Designing a minibinder against a PaaI family thioesterase

Target sequence: MTEKKQLLREDPQRPTGLDAHLGMEIEEGTGDGVVARMPITPNHHQPFGIVHGGVYCAIAESVASISGFLWLQETGIGGSAVGVNNSTDFIKSVPEGTIVARSVPIHRGKRQQLWQVDMTLEDGTLLAQGRVRLQNI

Starting binder sequence: SDFTPEEREQFAASLRRRVESPVVLPLLLEALRASADPAELRARLVAISRRLRARLARSGPAQAAEDRAVLREFDRQILATFQNLHALDQARQ

Predicted structure:
Amino acid sequence: MTEKKQLLREDPQRPTGLDAHLGMEIEEGTGDGVVARMPITPNHHQPFGIVHGGVYCAIAESVASISGFLWLQETGIGGSAVGVNNSTDFIKSVPEGTIVARSVPIHRGKRQQLWQVDMTLEDGTLLAQGRVRLQNI
Amino acid sequence: SDFTPEEREQFAASLRRRVESPVVLPLLLEALRASADPAELRARLVAISRRLRARLARSGPAQAAEDRAVLREFDRQILATFQNLHALDQARQ
């Protein structure tokens, strides 16, 4: 490595990435499960004032992807993981509050992973549940 | 492959730029210093996270808020560090 080549990312989170625009933050976690939080703002609303279903899909995708990446690094397999399917059920949407997302592994293998992401209000009210399949690369 | 001196300096400089916590930064720098290669660094960071989690599980009410804050910051920083180790792996290919 030479002094002219940028070895490391200057910003560990993408400054213009979707997670940043959503206002989602990782609260804690490992490759066995991640907790993230996202305060609801008007930018998350669908036209009639409840959280857009696509927002739940985006949260599920991101939290699952982070969980899978952590698992690959922590076990020494290395590499990365990319989403190849996202099936998110919308149970109950709300106009305000904070969404808490928690991931749980269903399957973690050499080639693929499957994660469940439960999305609730802070009081535990279930809002959505995602299943995200990741391809290890 | 072992970290080169240049890689070590880049990782250390990155940690110093982005980690403000006076408790978390030393843990990360010591892990980097003690590790010969990326695989060893990953293992040490996982071990430290597990230790911090175990400490939080034993915390009484007076200590729990501080122990949780340290664990949360540490886990955020090792995610960023793992992203940088992945970038290093790609650069070495």
């Amino acid at each position: 490595m030479t002094e002219k080549k940028q070895l490391l990312r200057e910003d560990p989170q993408r400054p213009t990435g979707l997670d940043a625009h959503l206002g989602m933050e990782i609260e804690e976690g490992t490759g066995d499960g991640v907790v993230a939080r996202m305060p609801i703002t008007p930018n998350h609303h669908q036209p009639f004032g409840i959280v857009h279903g696509g927002v739940y899909c985006a949260i599920a995708e991101s939290v699952a992807s982070i969980s899978g990446f952590l698992w690959l690094q922590e076990t020494g397999i290395g590499g990365s993981a990319v989403g190849v399917n996202n099936s998110t059920d919308f149970i109950k949407s709300v106009p305000e509050g904070t969404i808490v997302a928690r991931s749980v592994p269903i399957h973690r293998g050499k080639r693929q992973q499957l994660w469940q992401v439960d999305m609730t209000l802070e009081d535990g009210t279930l809002l959505a549940q995602g299943r995200v399949r990741l391809q290890n690369i | 492959s072992d970290f080169t001196p240049e890689e070590r300096e880049q990782f250390a400089a990155s940690l110093r730029r982005r980690v403000e916590s006076p408790v978390v930064l030393p843990l990360l720098l010591e892990a980097l210093r003690a590790s010969a290669d990326p695989a060893e660094l990953r293992a040490r960071l996982v071990a430290i996270s597990r230790r911090l989690r175990a400490r939080l599980a034993r915390s009484g009410p007076a200590q729990a808020a501080e122990d949780r804050a340290v664990l949360r910051e540490f886990d955020r920083q090792i995610l960023a560090t793992f992203q940088n180790l992945h970038a290093l792996d790609q650069a070495r290919q």

Every structure and outcome here comes from computational prediction rather than laboratory measurement.

1. With the starting binder as the reference, what follows from changing E to F at position 7 and F to M at position 11? Binder E7 has no steady target contact, and F11 grazes target L7 and L8. Result: Predicted binding is reduced, and the reference stays. F7 rests against target L8, while M11 only brushes it. The new hydrophobic contact apparently does not cover the cost of the pair.

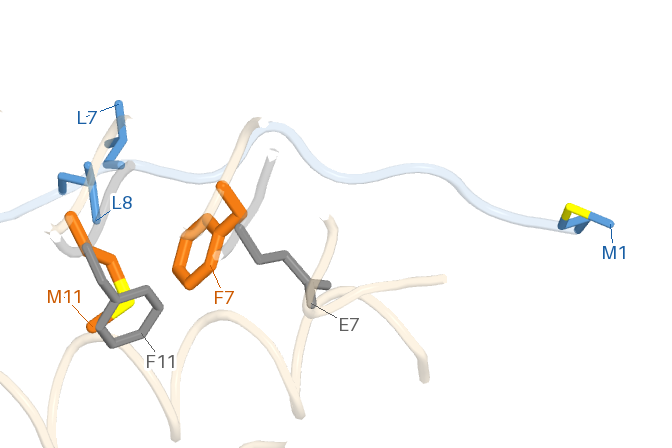
E to F at position 7 and F to M at position 11 near target M1, L7 and L8, with old side chains gray, new ones orange and target residues blue. Each close-up shows one of several predicted models, with close polar atoms joined by dashes; some don't hold up in repeat predictions, and the text doesn't count them.

2. Binder Q10 lies against target L7 and L8, and binder F82 against the target's helical F69, L70, Q73 and E74. How do Q to R at position 10 and F to Y at position 82 fare? Result: The pair is computed to be strongly unfavorable and is dropped. The binder can no longer be placed reliably. The helical patch may lack room for a hydroxyl, but the arginine could equally be responsible.

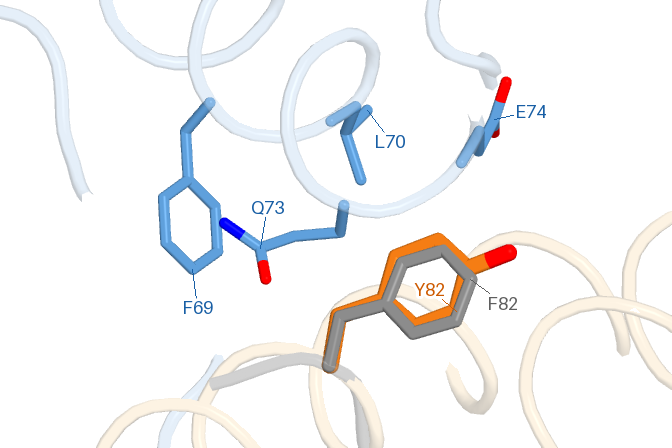
F to Y at position 82, beside target F69, L70, Q73 and E74.

3. Binder H86 touches target F69 and G79. What does H to S at position 86 do? Result: Predicted binding is reduced, so H86 stays. Serine keeps the contact with target F69 but loses G79, probably because it is too short to span both as the histidine ring does.

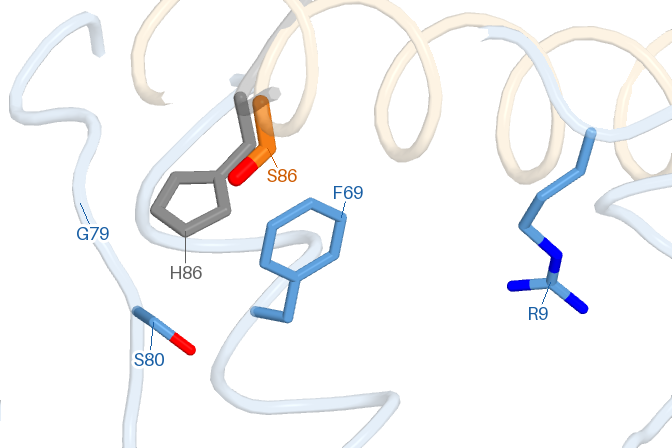
H to S at position 86, near target R9, F69, G79 and S80.

4. Binder R42 lies along target Q73 and hydrogen-bonds to it, while binder Q83 meets target F69. What comes of R to L at position 42 with Q to N at position 83? Result: Predicted binding is sharply reduced, and neither change is kept. No dependable arrangement of the complex emerges. Leucine cannot make the side-chain hydrogen bond and asparagine has less reach, so either might contribute.

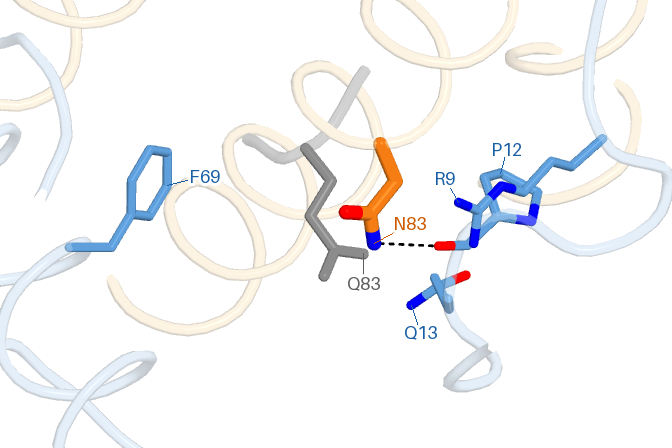
Q to N at position 83, near target R9, P12, Q13 and F69.

5. What about Q to M at position 83 alone, replacing the glutamine that touches target F69? Result: Predicted binding is improved, and this design becomes the reference. M83 contacts both F69 and P12 of the target. A flexible, nonpolar side chain likely suits these two rings better than a polar amide does.

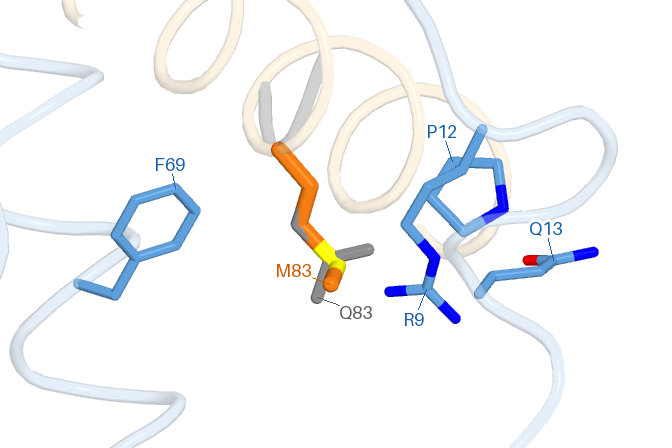
Q to M at position 83, near target R9, P12, Q13 and F69.

6. Binder A91 only skims target L7. What is the effect of A to K at position 91? Result: Predicted binding is essentially unchanged, and the reference keeps alanine. Lysine reaches target Q6, but this contact near the binder's end seems to add little.

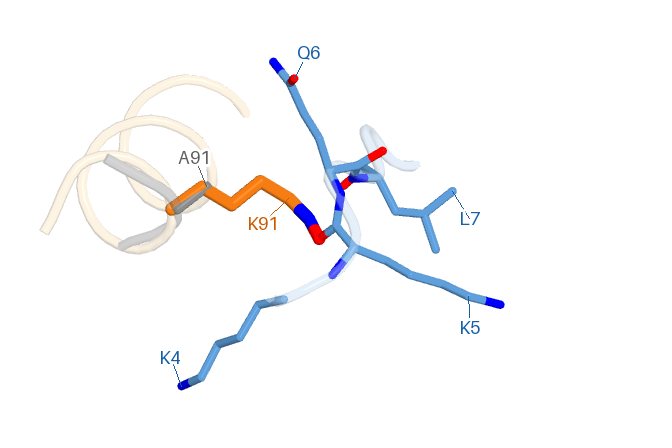
A to K at position 91, near target K4, K5, Q6 and L7.

7. Binder F11 now rests on target L8, and F82 on target F69, L70, Q73 and E74. How does the design respond to F to L at position 11 and F to M at position 82? Result: The changes are computed to be unfavorable and are discarded. Both new residues keep the same partners. Elsewhere, binder M83 gains target R9, and binder D75 presses near the like-charged target E28. That repulsion or the loss of either aromatic ring could explain the decline.

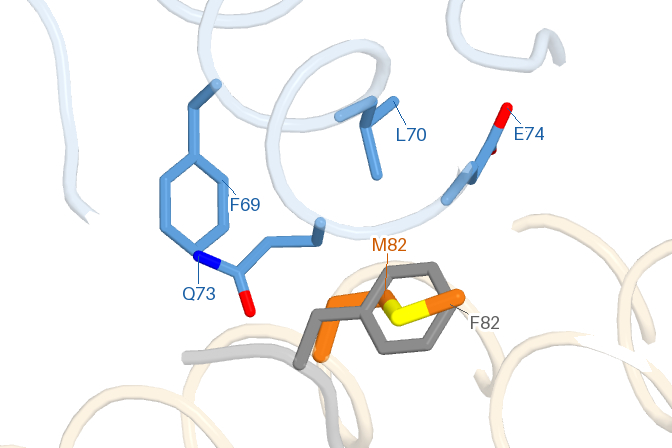
F to M at position 82, beside target F69, L70, Q73 and E74.

8. Binder D75, in helix 4, hydrogen-bonds to the backbone of target G29. What happens with D to P at position 75? Result: Predicted binding is greatly reduced, so D75 remains. Proline touches target E28 but lacks the hydrogen bond. Binder R72 also loses a salt bridge to target E28, and binder L88 leaves target L7. Proline probably distorts this long interface helix as well as removing a polar anchor.

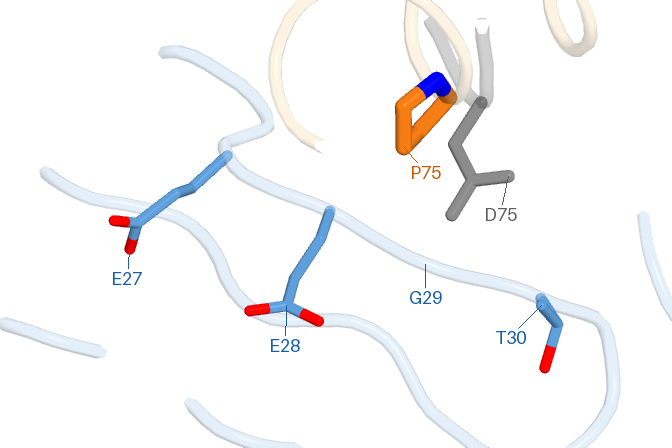
D to P at position 75, near target E27, E28, G29 and T30.

9. Binder A36 sits in a loop without steady target contact, while N84 touches target L8 and hydrogen-bonds to the backbone of target R9. What do A to P at position 36 and N to W at position 84 bring? Result: The pair is computed to be favorable and joins M83 in the reference. P36 has no steady partner, whereas W84 lies against target L7 and P12. Binder D75 gains contact with target E28, while binder F11 and R42 stop packing against target L8 and Q73, respectively. Tryptophan may suit the nonpolar parts of the target loop, though proline could also help by stiffening the binder.

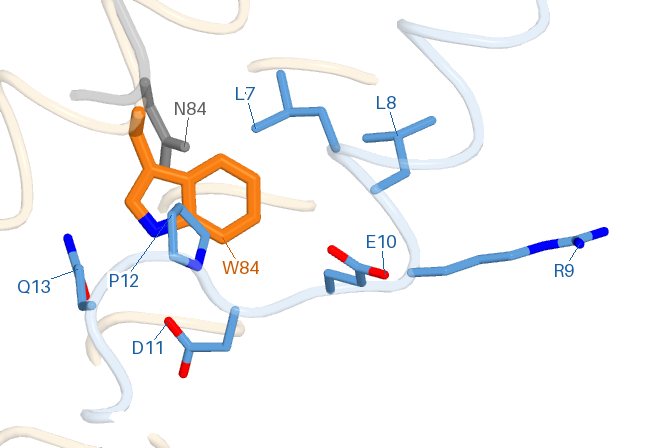
N to W at position 84, along the target stretch from L7 to Q13.

10. Neither S14 nor A80 of the binder steadily touches the target in this reference. How do S to I at position 14 and A to D at position 80 fare? Result: Predicted binding is reduced, and the reference stands. I14 meets target E10, and D80 finds no steady partner. Binder F11 regains target L8, but binder R18 loses target D11. That loss, or an unpaired charge near the interface, may be the cost.

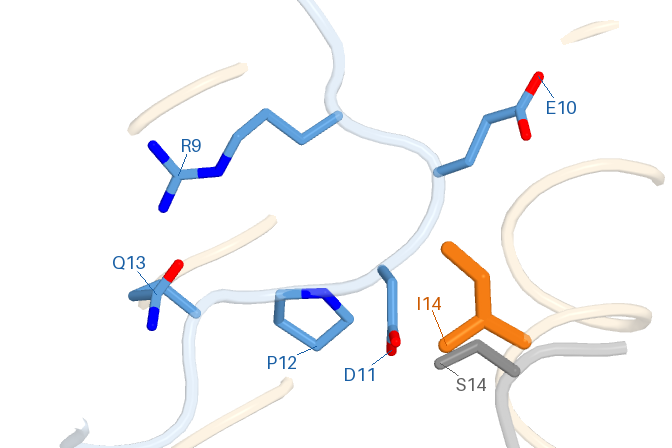
S to I at position 14, along the target stretch from R9 to Q13.

11. Binder L88 nestles against target L7. What follows from L to F at position 88? Result: The change is computed to be strongly unfavorable, so leucine stays. F88 has no steady target contact, and the binder shifts on the target. Both side chains are hydrophobic, which suggests that size and shape matter here.

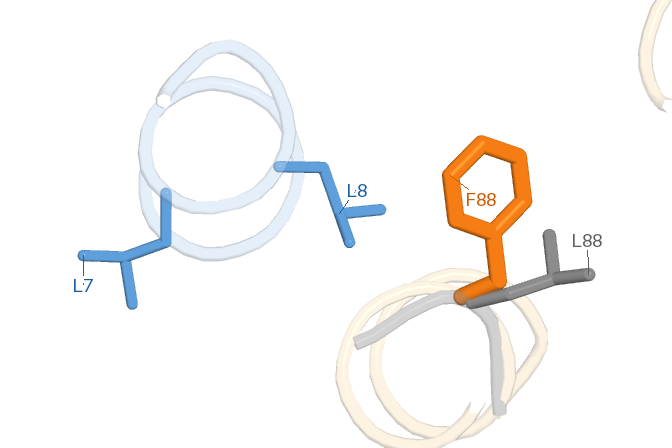
L to F at position 88, near target L7 and L8.

12. Binder R18 touches target D11, while binder D75 contacts target E28 and G29 and hydrogen-bonds to the latter's backbone. What comes of R to Y at position 18 and D to Y at position 75? Result: Predicted binding is reduced, and both changes are dropped. Y18 lies against target D11 and P12. Y75 keeps the same neighbors without the hydrogen bond, and the binder's placement moves. Aromatic bulk seems a poor substitute for at least one of these charged groups.

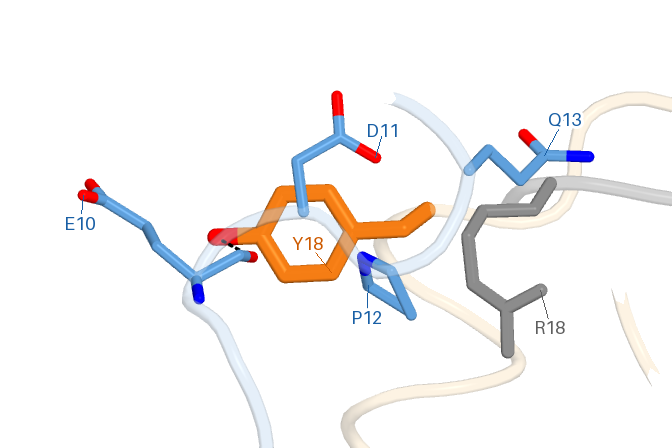
R to Y at position 18, near target E10, D11, P12 and Q13.

13. Binder E7 still has no steady target partner. What does E to D at position 7 do? Result: Predicted binding is reduced, so E7 is retained. D7 also lacks a partner, and binder L88 gains contact with target L8. The contacts do not explain the outcome, though aspartate's lower helix propensity might weaken helix 1.

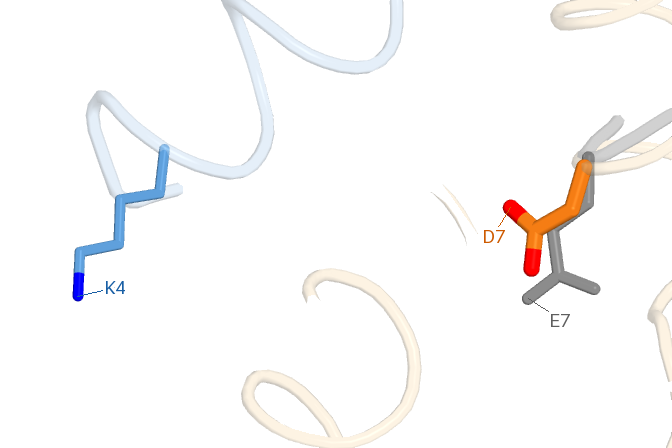
E to D at position 7, shown with target K4.

14. Binder R18 meets target D11, and binder L88 meets target L7. What is the effect of R to A at position 18 with L to K at position 88? Result: Predicted binding is greatly reduced, and the reference holds. A18 merely brushes target D11 and P12, and K88 has no steady contact, although binder R42 again lies along target Q73. As in trial 11, replacing L88 loses the leucine pairing, but shortening R18 may also contribute.

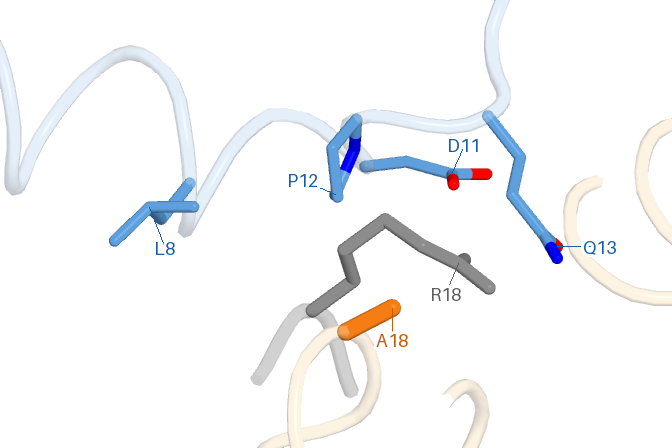
R to A at position 18, near target L8, D11, P12 and Q13.

15. Binder R68 grazes target E28, and binder H86 spans target F69 and G79. How do R to Q at position 68 and H to T at position 86 compare with the reference? Result: They are computed to be unfavorable and are set aside. Q68 has no steady contact, and T86 reaches only target F69. This echoes the serine in trial 3, suggesting that position 86 needs reach, though the change at 68 may share the blame.

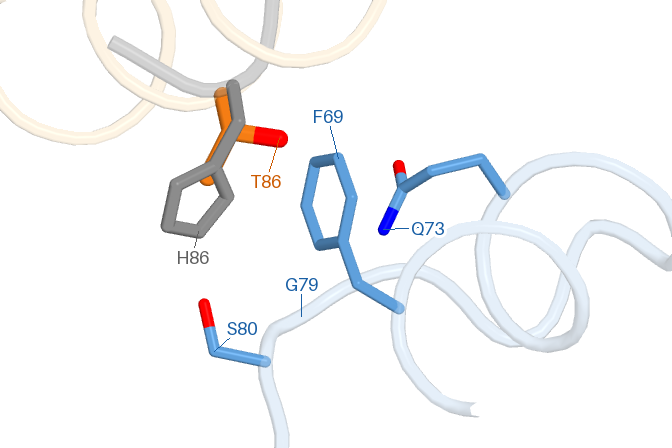
H to T at position 86, near target F69, Q73, G79 and S80.

16. Binder R17 and I78 both lack steady target contacts. What happens with R to Q at position 17 and I to K at position 78? Result: Predicted binding is improved, and both changes enter the reference. Q17 remains unengaged, while K78 hydrogen-bonds to the backbone of target G29 and forms a salt bridge with target E74. Binder R53 and R76 gain salt bridges to target E28 and E25, respectively, and binder L71 meets target E28. Lysine plausibly complements this acidic surface, although its effect is not tested alone.

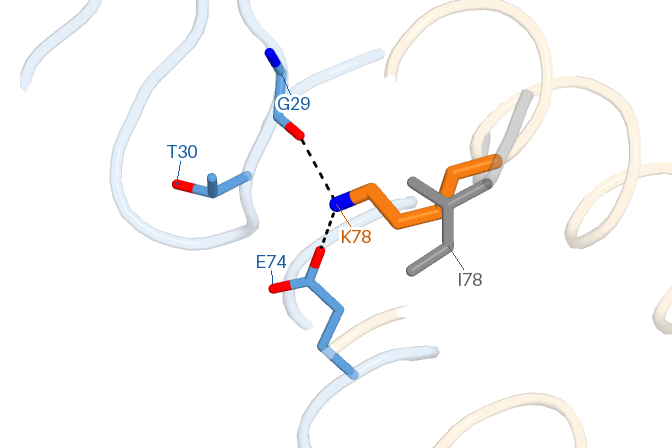
I to K at position 78, near target G29, T30 and E74.

17. Binder R18 now forms a salt bridge with target D11, and binder K78 links target G29 and E74. What do R to Y at position 18 and K to V at position 78 bring? Result: Predicted binding is reduced, and neither is kept. Y18 touches target D11, Q13 and R14, while V78 has no steady partner. Binder R53 gains a hydrogen bond to the target G29 backbone, but binder L71 and D75 lose packing against target E28 and G29, respectively. The added contacts probably cannot replace the lost charge pairing.

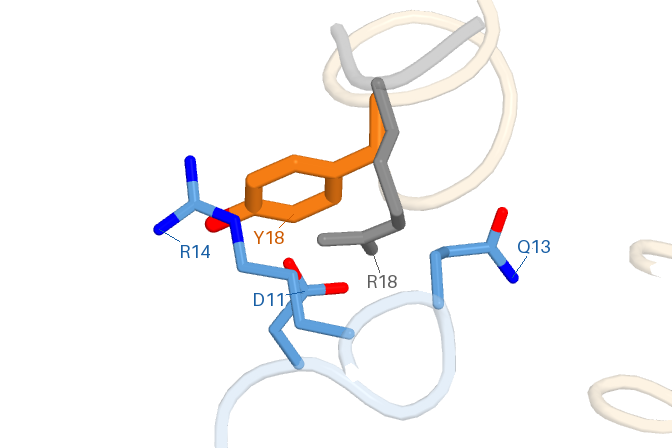
R to Y at position 18, near target D11, Q13 and R14.

The best design is the reference from trial 16, with predicted binding greatly improved over the start and a confidently modelled interface. It carries R to Q at position 17, A to P at position 36, I to K at position 78, Q to M at position 83 and N to W at position 84.

Final binder sequence: SDFTPEEREQFAASLRQRVESPVVLPLLLEALRASPDPAELRARLVAISRRLRARLARSGPAQAAEDRAVLREFDRQKLATFMWLHALDQARQ

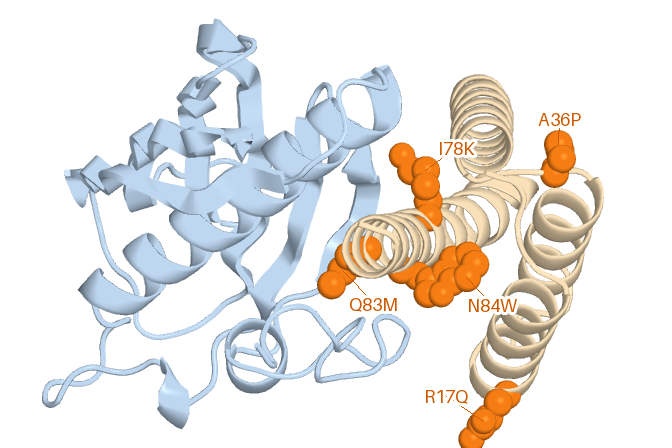
The whole final complex, with the target pale blue, the binder pale orange and side chains that differ from the start as orange spheres.

The predictions favor a binder whose helix 4 carries most of the interface. Nonpolar L79, F82 and M83 cover the target helix around F69 and L70, and binder H86 supplies the reach to target G79. Binder W84, favorable alongside P36, and L88 are worth keeping, although neither is among the final modelled contacts.

Around this core, the predictions favor positive side chains facing target acids: binder R18 with target D11, R53 with E28, R72 with E27, R76 with E25 and K78 with E74. Hydrogen bonds join binder D75 and K78 to the target G29 backbone, and binder R42 to target Q73.

The predictions disfavor proline at binder position 75, small polar residues at 86, phenylalanine at 88 and aspartate at 7. With less certainty, because these changes come in pairs, they also disfavor lysine at 88 and replacing R18, R42, K78 or F82.